# Nanobody design against a ribonuclease P protein

The target was the ribonuclease P protein component from Candidatus Coproplasma, possibly a single domain of it: MRYTRLKKNTDFQKLFKRGKRVFSPHITLLYAPSRTQIMGIALSKKHGKAVRRNRIKRVIRAAYDNTVVNLGCCYSVVVMPKADVEITYGMMERELLSCFKRMNAASQKSPD

The starting binder was this nanobody (VHH): EVQLVESGGGLVQAGGSLRLSCVASGIDVDDEILAWYRQPPGNERDWVATIWRGIIAYADSVKGRFTVSRDNAKNTLYLQMNSLEPEDTATYYCWDFGDRIWGQGTLVTVSS

Structure prediction before any mutation:
């Protein structure tokens, strides 16, 4: 895998303290700079029962693993998919790449 | 379908306390990534705090003075604000990251 799963409370806190948001039609990403590539997936009961939620996670993890090489910097990311839509691999791949392009562009501008 | 309704704002003197409520419908407050934001007059919305299950993160400017809690039976998120300062004057908003839904806001005015 080209990333590790988000587990530490301190990484979560940094995301919300310093993180930025990027949106696509079916996902929201919250992201912050990191030493390594880290990704977590936020789901709730509205995404369905356990079997359906596990399918969504597998699809997002596969798409993230295939696309993360396109990030110019290491980020810690939380992926928040919309409920009540069918999440597919092709959809996630396209939308992750679109989000990554915007994240890369924001990083190159260097605020200040 | 998803709605967030803030209440509890008002006029309070510096050093005082106030508790804001965010009543949710269409989601469970114990499942979602929920946040408090505030918008000072003439400024952009600033992050205040985020809660996700057992994890809470606070902005440095409110840490130690503000406390997030929830009541799952009432499906309500709270923001307890203590030691209020004039700089805390803002419209306070509840935010659902997953559904990208804002509440209407509640105004807090802190006088010196």
């Amino acid at each position: 895998m080209r990333y590790t799963r988000l587990k530490k409370n301190t990484d979560f806190q940094k995301l919300f303290k310093r993180g930025k948001r990027v949106f696509s039609p079916h996902i929201t990403l919250l992201y912050a700079p990191s030493r390594t590539q880290i990704m977590g997936i936020a789901l709730s009961k509205k995404h369905g029962k356990a079997v359906r939620r596990n399918r969504i996670k597998r699809v997002i993890r596969a798409a993230y693993d295939n696309t993360v090489v396109n990030l110019g910097c290491c980020y810690s990311v939380v992926v928040m998919p919309k409920a009540d839509v069918e999440i597919t691999y092709g959809m996630m791949e396209r939308e992750l790449l679109s989000c990554f392009k915007r994240m890369n562009a924001a990083s190159q501008k260097s605020p200040d | 379908e998803v709605q967030l309704v803030e209440s509890g704002g008002g006029l309070v003197q510096a050093g005082g306390s106030l508790r804001l409520s965010c009543v949710a419908s269409g989601i469970d407050v114990d499942d979602e990534i929920l946040a408090w934001y505030r918008q000072p007059p003439g400024n952009e919305r600033d992050w205040v705090a985020t809660i996700w299950r057992g994890i809470i993160a606070y902005a440095d400017s409110v840490k130690g003075r503000f406390t997030v809690s929830r009541d799952n039976a009432k499906n309500t998120l709270y923001l307890q604000m203590n030691s209020l300062e004039p700089e805390d004057t803002a419209t306070y908003y509840c935010w659902d990251f997953g559904d990208r839904i804002w509440g209407q806001g509640t105004l807090v005015t802190v006088s010196s």

Residues are numbered sequentially along each chain, not by an antibody scheme. All structures and outcomes here were predicted by computer, and none was checked by experiment.

The site combined a hydrophobic patch, formed by the target's Phe12, Phe16, Ala42 and Met80, with a basic rim that included Lys17, Lys45 and Lys46. The nanobody's CDR1 lay beside target residues 44 to 46, while CDR2 and nearby framework covered the helix carrying the two phenylalanines. CDR3 reached across the strands toward the target's Arg21, Phe23 and Thr28. Each candidate was made from the best design up to that point, called the baseline, and compared with it.

## The lysine rim and the helix

Lysine in place of Glu32, in CDR1, improved predicted affinity and became the baseline. The glutamate had hydrogen-bonded to the target's Ser44 and formed a salt bridge with Lys46, whereas the lysine only grazed Ser44. The binder's Asp99 also lost its bridge to Lys46, though its Trp52 gained packing against the target's Ile41. These contacts did not readily explain the gain.

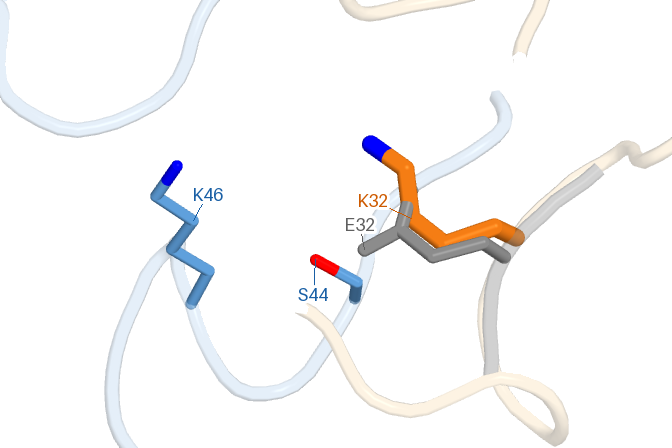
Lysine in place of Glu32 near the target's Ser44 and Lys46, with the old side chain gray, the new one orange and target residues blue. The close-ups each come from a single predicted structure, whose polar contacts are dashed; only those that persist from model to model count as bonds in the text.

Carrying lysine in place of Gly26, the binder was predicted to bind less well than the baseline. Either residue at this CDR1 position only brushed the target's Lys46, and the binder's Trp52 lost its contact with Ile41. Added positive charge near the rim, or the loss of glycine's backbone freedom, may have been responsible.

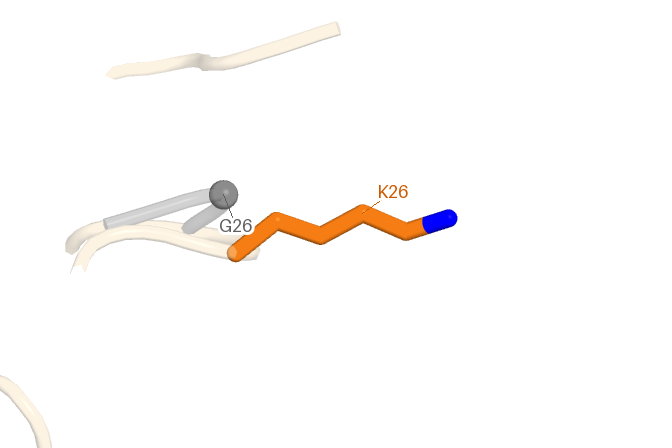
Lysine in place of Gly26, with no target residue close enough to be drawn.

The modelled outcome of valine in place of Ile55 with serine in place of Ala57 was a large loss. In CDR2, the isoleucine had rested on the target's Phe12 and the alanine on Gln13 and Phe16. The candidate could not be placed reliably on the target. Shortening one side chain and making the other polar plausibly spoiled the hydrophobic fit, but their effects were not separated here.

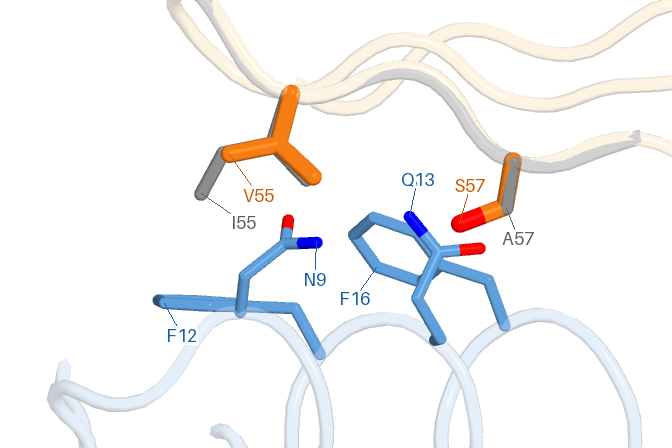
Valine in place of Ile55 and serine in place of Ala57, laid onto the earlier pose near the target's Asn9, Phe12, Gln13 and Phe16.

Proline in place of Asp28, together with asparagine in place of Asp99, weakened predicted affinity. Position 28 in CDR1 still just reached the target's Lys45, and position 99 in CDR3 had no lasting contact before or after. The binder's Arg53 came close to the target's Lys57, a like charge. Removing two acids may have been unfavorable against so basic a surface.

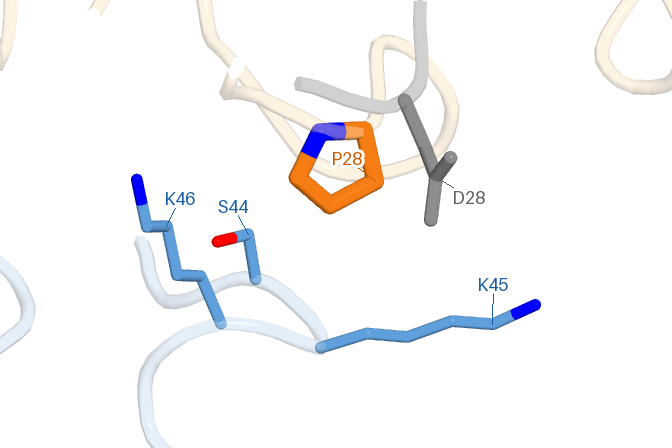
Proline in place of Asp28 beside the target's Ser44, Lys45 and Lys46.

## CDR3 on the strands and the flanking loops

With arginine in place of Gly98, the binder was greatly impaired in computed binding. The glycine had sat at the edge of contact with the target's Thr28 and Met80, and the new candidate had no dependable pose. This baseline may have been unable to accommodate a long side chain there.

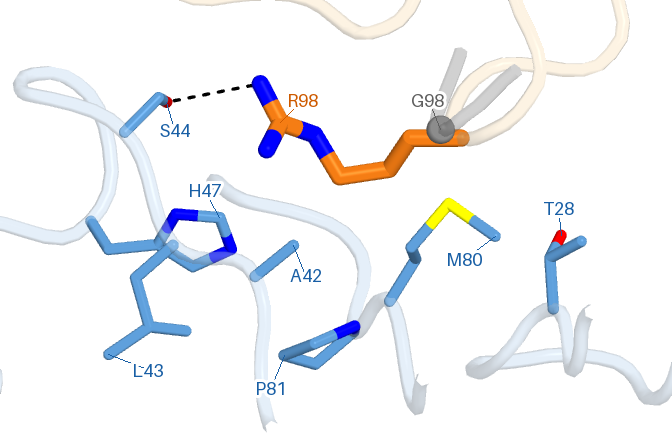
Arginine in place of Gly98 among the target's Thr28, Ala42, Ser44, His47, Met80 and Pro81.

The predicted result of glutamine in place of Tyr58 and tyrosine in place of Phe97 was a loss. Position 58 in CDR2 remained marginal to the target's Lys17. In CDR3, Tyr97 kept the phenylalanine's packing on the target's Arg21 and Met80 and added a backbone hydrogen bond to Thr28. The binder's Ile55 gained contact with the target's Asn9, while its Trp52 lost Ile41. These mixed changes pointed to no clear cause.

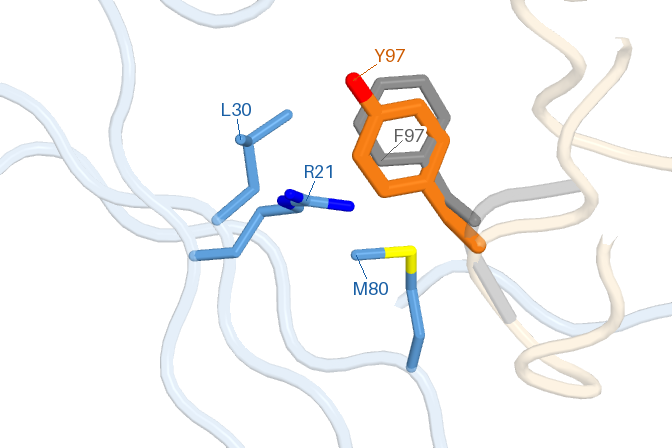
Tyrosine in place of Phe97 near the target's Arg21, Leu30 and Met80.

Alanine in place of Asp99 sharply weakened predicted affinity. Neither residue held a stable contact with the target. The binder's Phe97 picked up the target's Leu30, and its Ala57 came off Phe16. The size of the loss was not evident from these contacts, but the acid may have shaped CDR3 or supplied longer-range attraction.

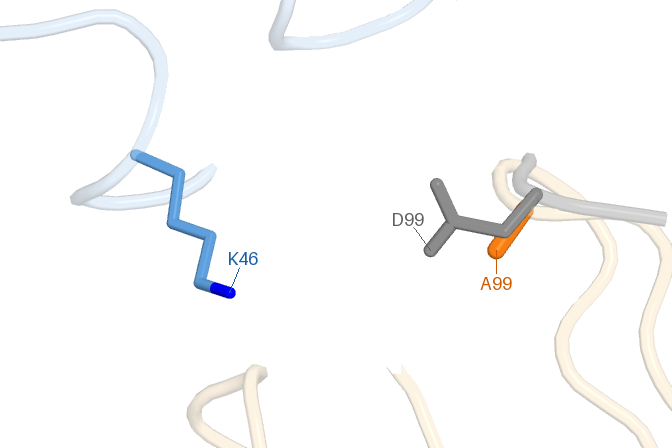
Alanine in place of Asp99 near the target's Lys46.

Given lysine in place of Arg100, the binder was expected to bind far less well. This CDR3 arginine had lain against the target's Phe23 and hydrogen-bonded to Thr28 and the backbone of Ser24 and Ile27. With lysine, no reliable pose emerged. Since the charge was preserved, the likely requirement was arginine's flat guanidinium group, which donates hydrogen bonds in several directions.

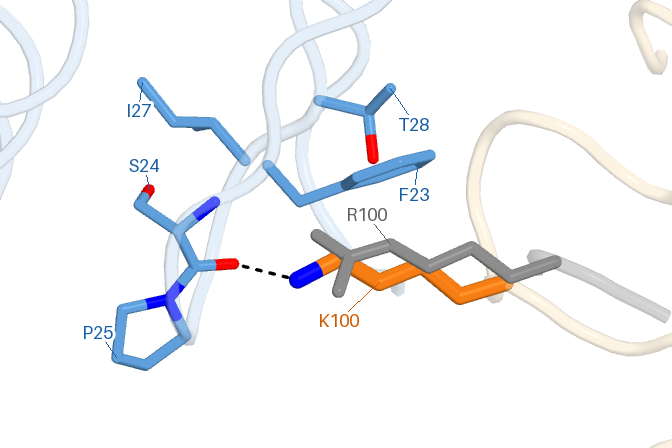
Lysine in place of Arg100 beside the target's Phe23, Ser24, Pro25, Ile27 and Thr28.

Leucine in place of Asp30 with tryptophan in place of Tyr58 brought a large loss in modelled engagement. The CDR1 aspartate had formed a salt bridge with the target's Lys45, and the leucine made no lasting contact, although the binder's Asp28 took over the bridge. Trp58 only skimmed the target's Gln13 and Lys17. Both swaps added hydrophobic bulk with little to bury it against, and either could have caused the drop.

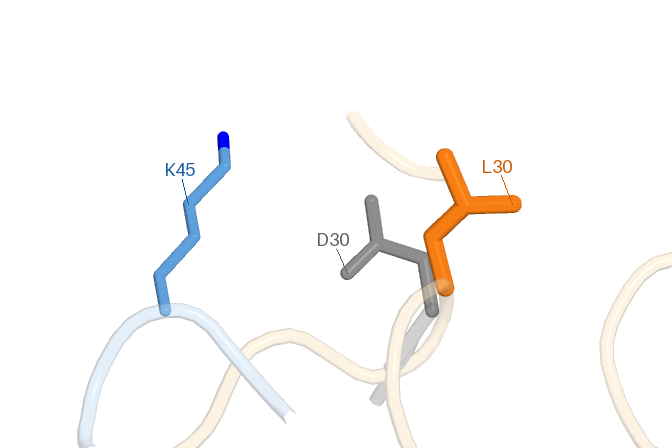
Leucine in place of Asp30 near the target's Lys45.

## The phenylalanine patch and the surface around Met80

Tyrosine in place of Trp52, paired with arginine in place of Gly98, improved predicted affinity, and both swaps entered the baseline. The smaller CDR2 ring kept the target's Phe12, Phe16 and Ala42 but gave up Ile41 and Val78. Arg98 hydrogen-bonded to the target's Ser44 and lay against His47, Met80 and Pro81, while the binder's Phe97 gained a backbone bond to Thr28. Because this arginine alone had been strongly unfavorable, the tyrosine may have let the binder settle in a way that made room for it. Tyrosine was not tried alone.

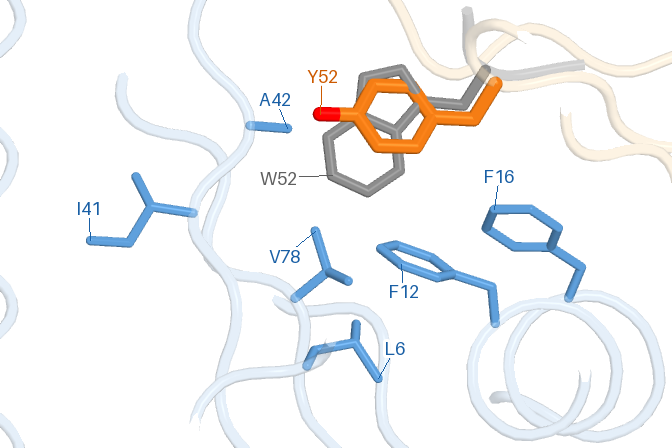
Tyrosine in place of Trp52 among the target's Leu6, Phe12, Phe16, Ile41, Ala42 and Val78.

Carrying leucine in place of Ile33 and aspartate in place of Arg98, the binder was much poorer in computed binding. The CDR1 leucine kept the target's Phe16 and Met80 but lost Ala42. Asp98 retained only Met80 of the arginine's partners, and the binder's Trp95 left the target's Arg21. New polar contacts, including a bridge from the binder's Asp99 to Lys46, apparently could not replace the lost packing.

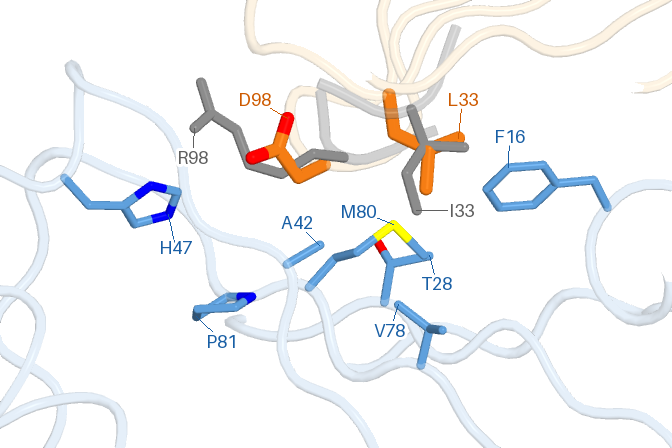
Leucine in place of Ile33 and aspartate in place of Arg98 near the target's Phe16, Ala42, His47, Met80 and Pro81.

The predicted outcome of isoleucine in place of Thr50 with lysine in place of Arg100 was a steep loss. The CDR2 threonine had rested on the target's Phe16, the arginine had held its network around Thr28, and the candidate had no trustworthy pose. The lysine had already done this alone, so little could be learned about the isoleucine.

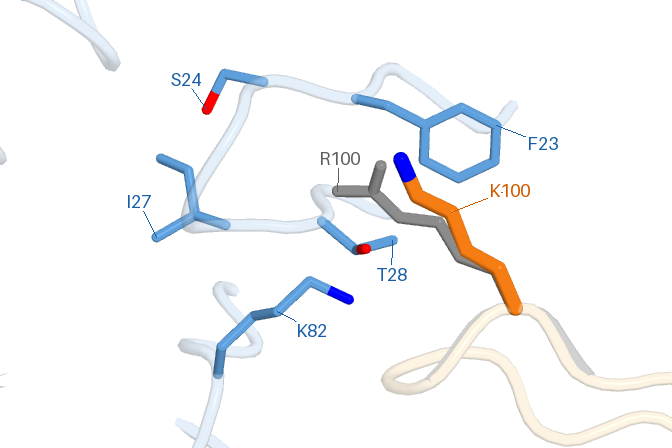
Lysine in place of Arg100, laid onto the earlier pose near the target's Phe23, Ser24, Ile27, Thr28 and Lys82.

Serine in place of Ala57, this time alone, greatly weakened predicted affinity. The alanine's methyl group had fitted against the target's Gln13 and Phe16, and the serine candidate could not be positioned with confidence. A hydroxyl was probably costly to bury there, which could also account for the earlier result with Val55.

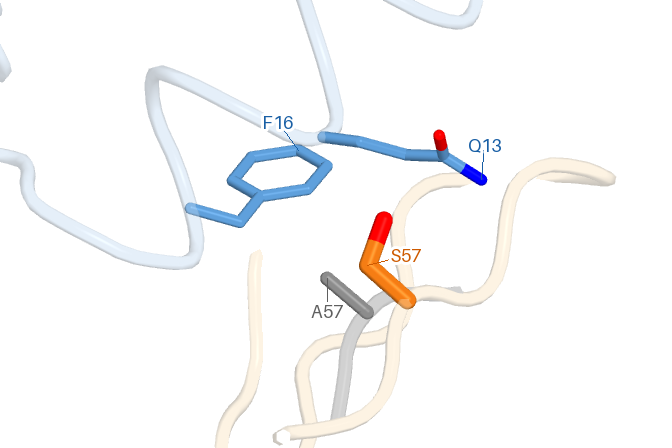
Serine in place of Ala57 against the target's Gln13 and Phe16.

## The loops around Ser44 and Lys82

With glutamate in place of Lys32 and serine in place of Gly54, the binder was greatly improved in modelled binding and became the baseline. The restored glutamate only grazed the target's Ser44, as the lysine had, and position 54 in CDR2 still had no stable contact. Elsewhere, the binder's Asp31 gained a hydrogen bond to the target's Lys45 backbone. Its Arg98 exchanged the bond to Ser44 for bonds to the backbone of Ala42 and Pro81. The benefit therefore seemed indirect and could not be assigned to either swap, particularly as lysine had earlier been favored at position 32.

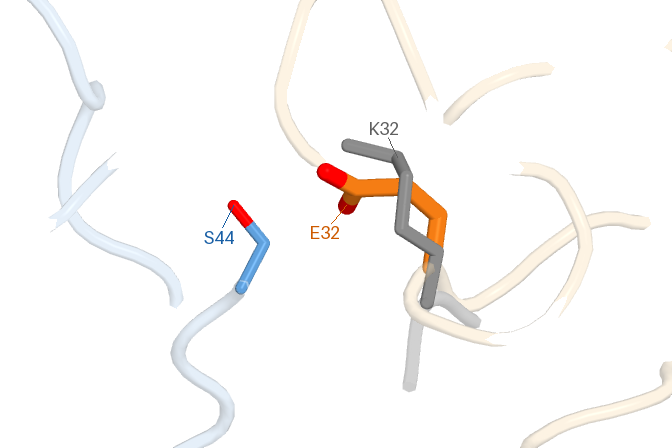
Glutamate in place of Lys32 near the target's Ser44.

Glycine in place of Arg98 with asparagine in place of Asp99 led to a large loss in predicted engagement. The arginine's hydrogen bonds and its packing on the target's His47, Met80, Pro81 and Lys82 gave way to a faint touch on Met80. Position 99 stayed peripheral, shifting from the target's Lys82 toward Lys46. The missing arginine contacts were the visible difference, but losing the acid may also have mattered.

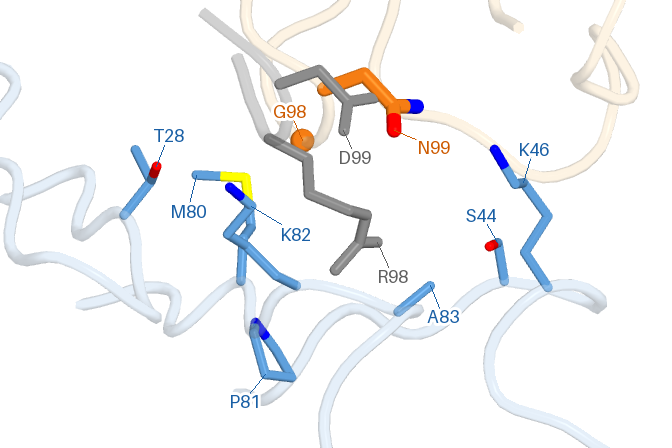
Glycine in place of Arg98 and asparagine in place of Asp99 near the target's Thr28, Lys46, Met80, Pro81 and Lys82.

Glutamate in place of Asp28 with leucine in place of Tyr52 left predicted affinity about as it was, and the baseline stood. Glu28 formed a salt bridge with the target's Lys45 as the binder's Asp30 lost its own. Leu52 kept the target's Phe12 and Phe16 but not Ala42. An aromatic ring thus seemed dispensable at position 52, at least in this pairing.

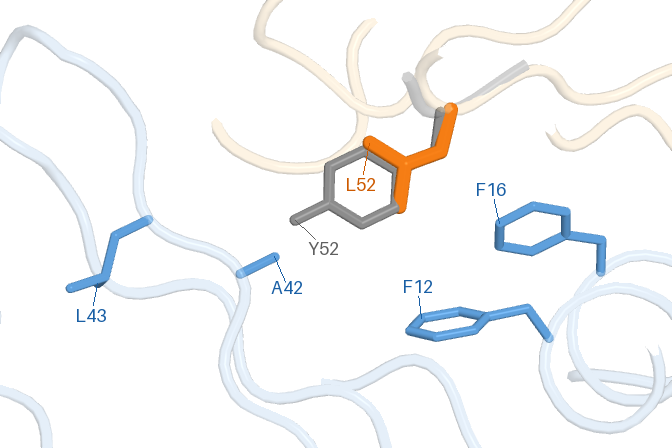
Leucine in place of Tyr52 near the target's Phe12, Phe16, Ala42 and Leu43.

Carrying glutamate in place of Asp99, the binder was essentially unchanged in computed binding, and the swap was not kept. Both acids only brushed the target's Lys82. The binder's Asp31 gained a bridge to the target's Lys45, while its Gly26 lost a backbone bond to Lys46. Set beside the alanine result, this suggested that charge mattered more than length at position 99.

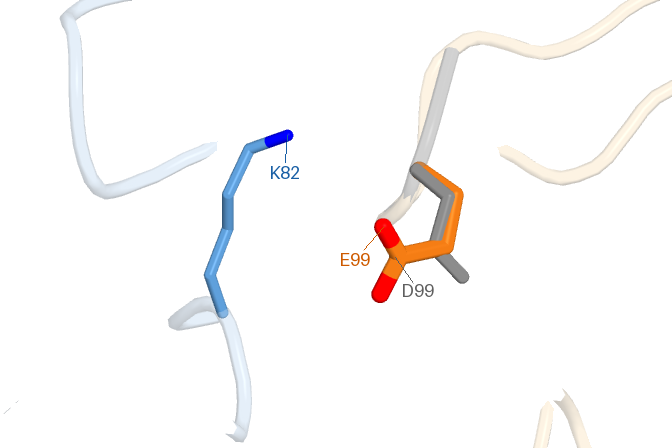
Glutamate in place of Asp99 near the target's Lys82.

The modelled outcome of proline in place of Tyr52 with lysine in place of Arg100 was a large loss. The tyrosine had covered the phenylalanine patch and the arginine had bonded around the target's Thr28, but this candidate yielded no credible pose. Proline may have distorted CDR2, though the lysine could have accounted for the result by itself.

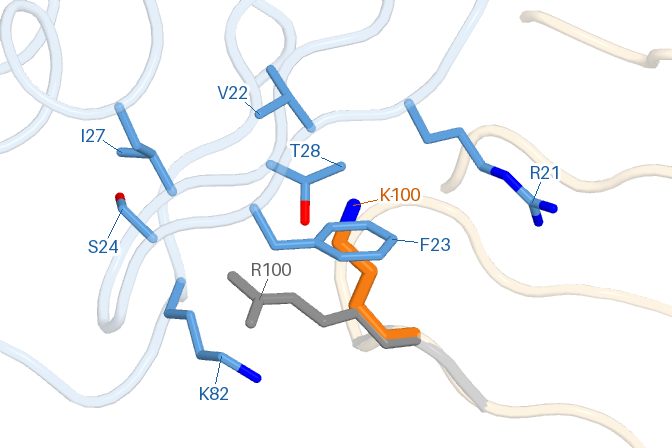
Lysine in place of Arg100, laid onto the earlier pose near the target's Arg21, Phe23, Ser24, Ile27, Thr28 and Lys82.

Aspartate in place of Arg98, as a single swap, sharply weakened predicted affinity. It formed a salt bridge with the target's Lys46, as did the binder's Glu32 and Asp99. However, the arginine's backbone partners and packing were gone, along with the binder's Asp30 bridge to Lys45 and Ala57 contact with Phe16. Acids gathered around an exposed lysine were apparently a poor substitute for a well-fitted arginine.

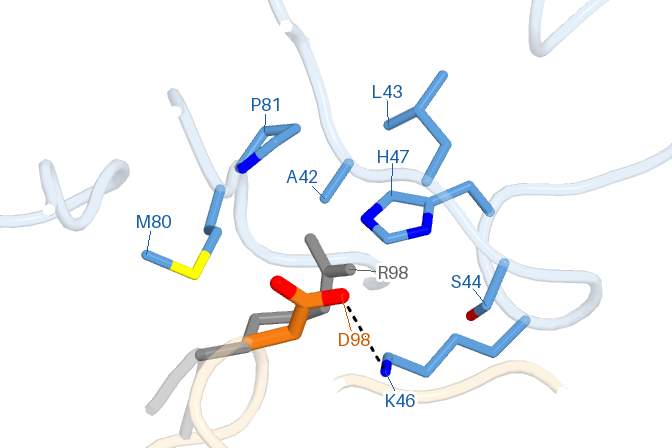
Aspartate in place of Arg98 near the target's Ala42, Ser44, Lys46, His47, Met80 and Pro81.

## The interface as a whole

The best design was the candidate that restored Glu32 and introduced Ser54: EVQLVESGGGLVQAGGSLRLSCVASGIDVDDEILAWYRQPPGNERDWVATIYRSIIAYADSVKGRFTVSRDNAKNTLYLQMNSLEPEDTATYYCWDFRDRIWGQGTLVTVSS

It differed from the start by tyrosine in place of Trp52, serine in place of Gly54 and arginine in place of Gly98. It was predicted to bind far better, with a confidently modelled interface.

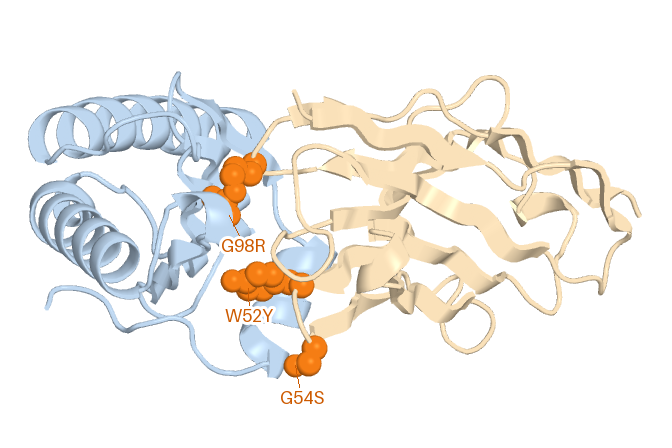
The whole final complex, with the target pale blue, the binder pale orange and side chains that differ from the start as orange spheres.

The predictions favored a close, largely nonpolar fit over the target's Phe12 and Phe16, supplied by the binder's Ile33, Trp47, Thr50, Tyr52, Ile55 and Ala57. Position 57 was best left as alanine, while position 52 appeared to accept leucine. On the strands, the binder's Trp95 and Phe97 provided aromatic packing against the target's Arg21 and its neighbors.

Despite the target's positive charge, the predictions also favored two CDR3 arginines, both bonding to target backbone. Arg100 suited the site beside the target's Phe23 and Thr28, and Arg98 spanned Ala42 to Pro81, though it helped only in designs where Trp52 had been replaced. Around the rim, the favored design kept acids at binder positions 30 and 60, facing the target's Lys45 and Lys17, and at position 99, where either aspartate or glutamate served. The swaps to avoid, on these predictions, were serine at 57, lysine at 100, alanine at 99 and aspartate at 98, the last even when it brought new salt bridges.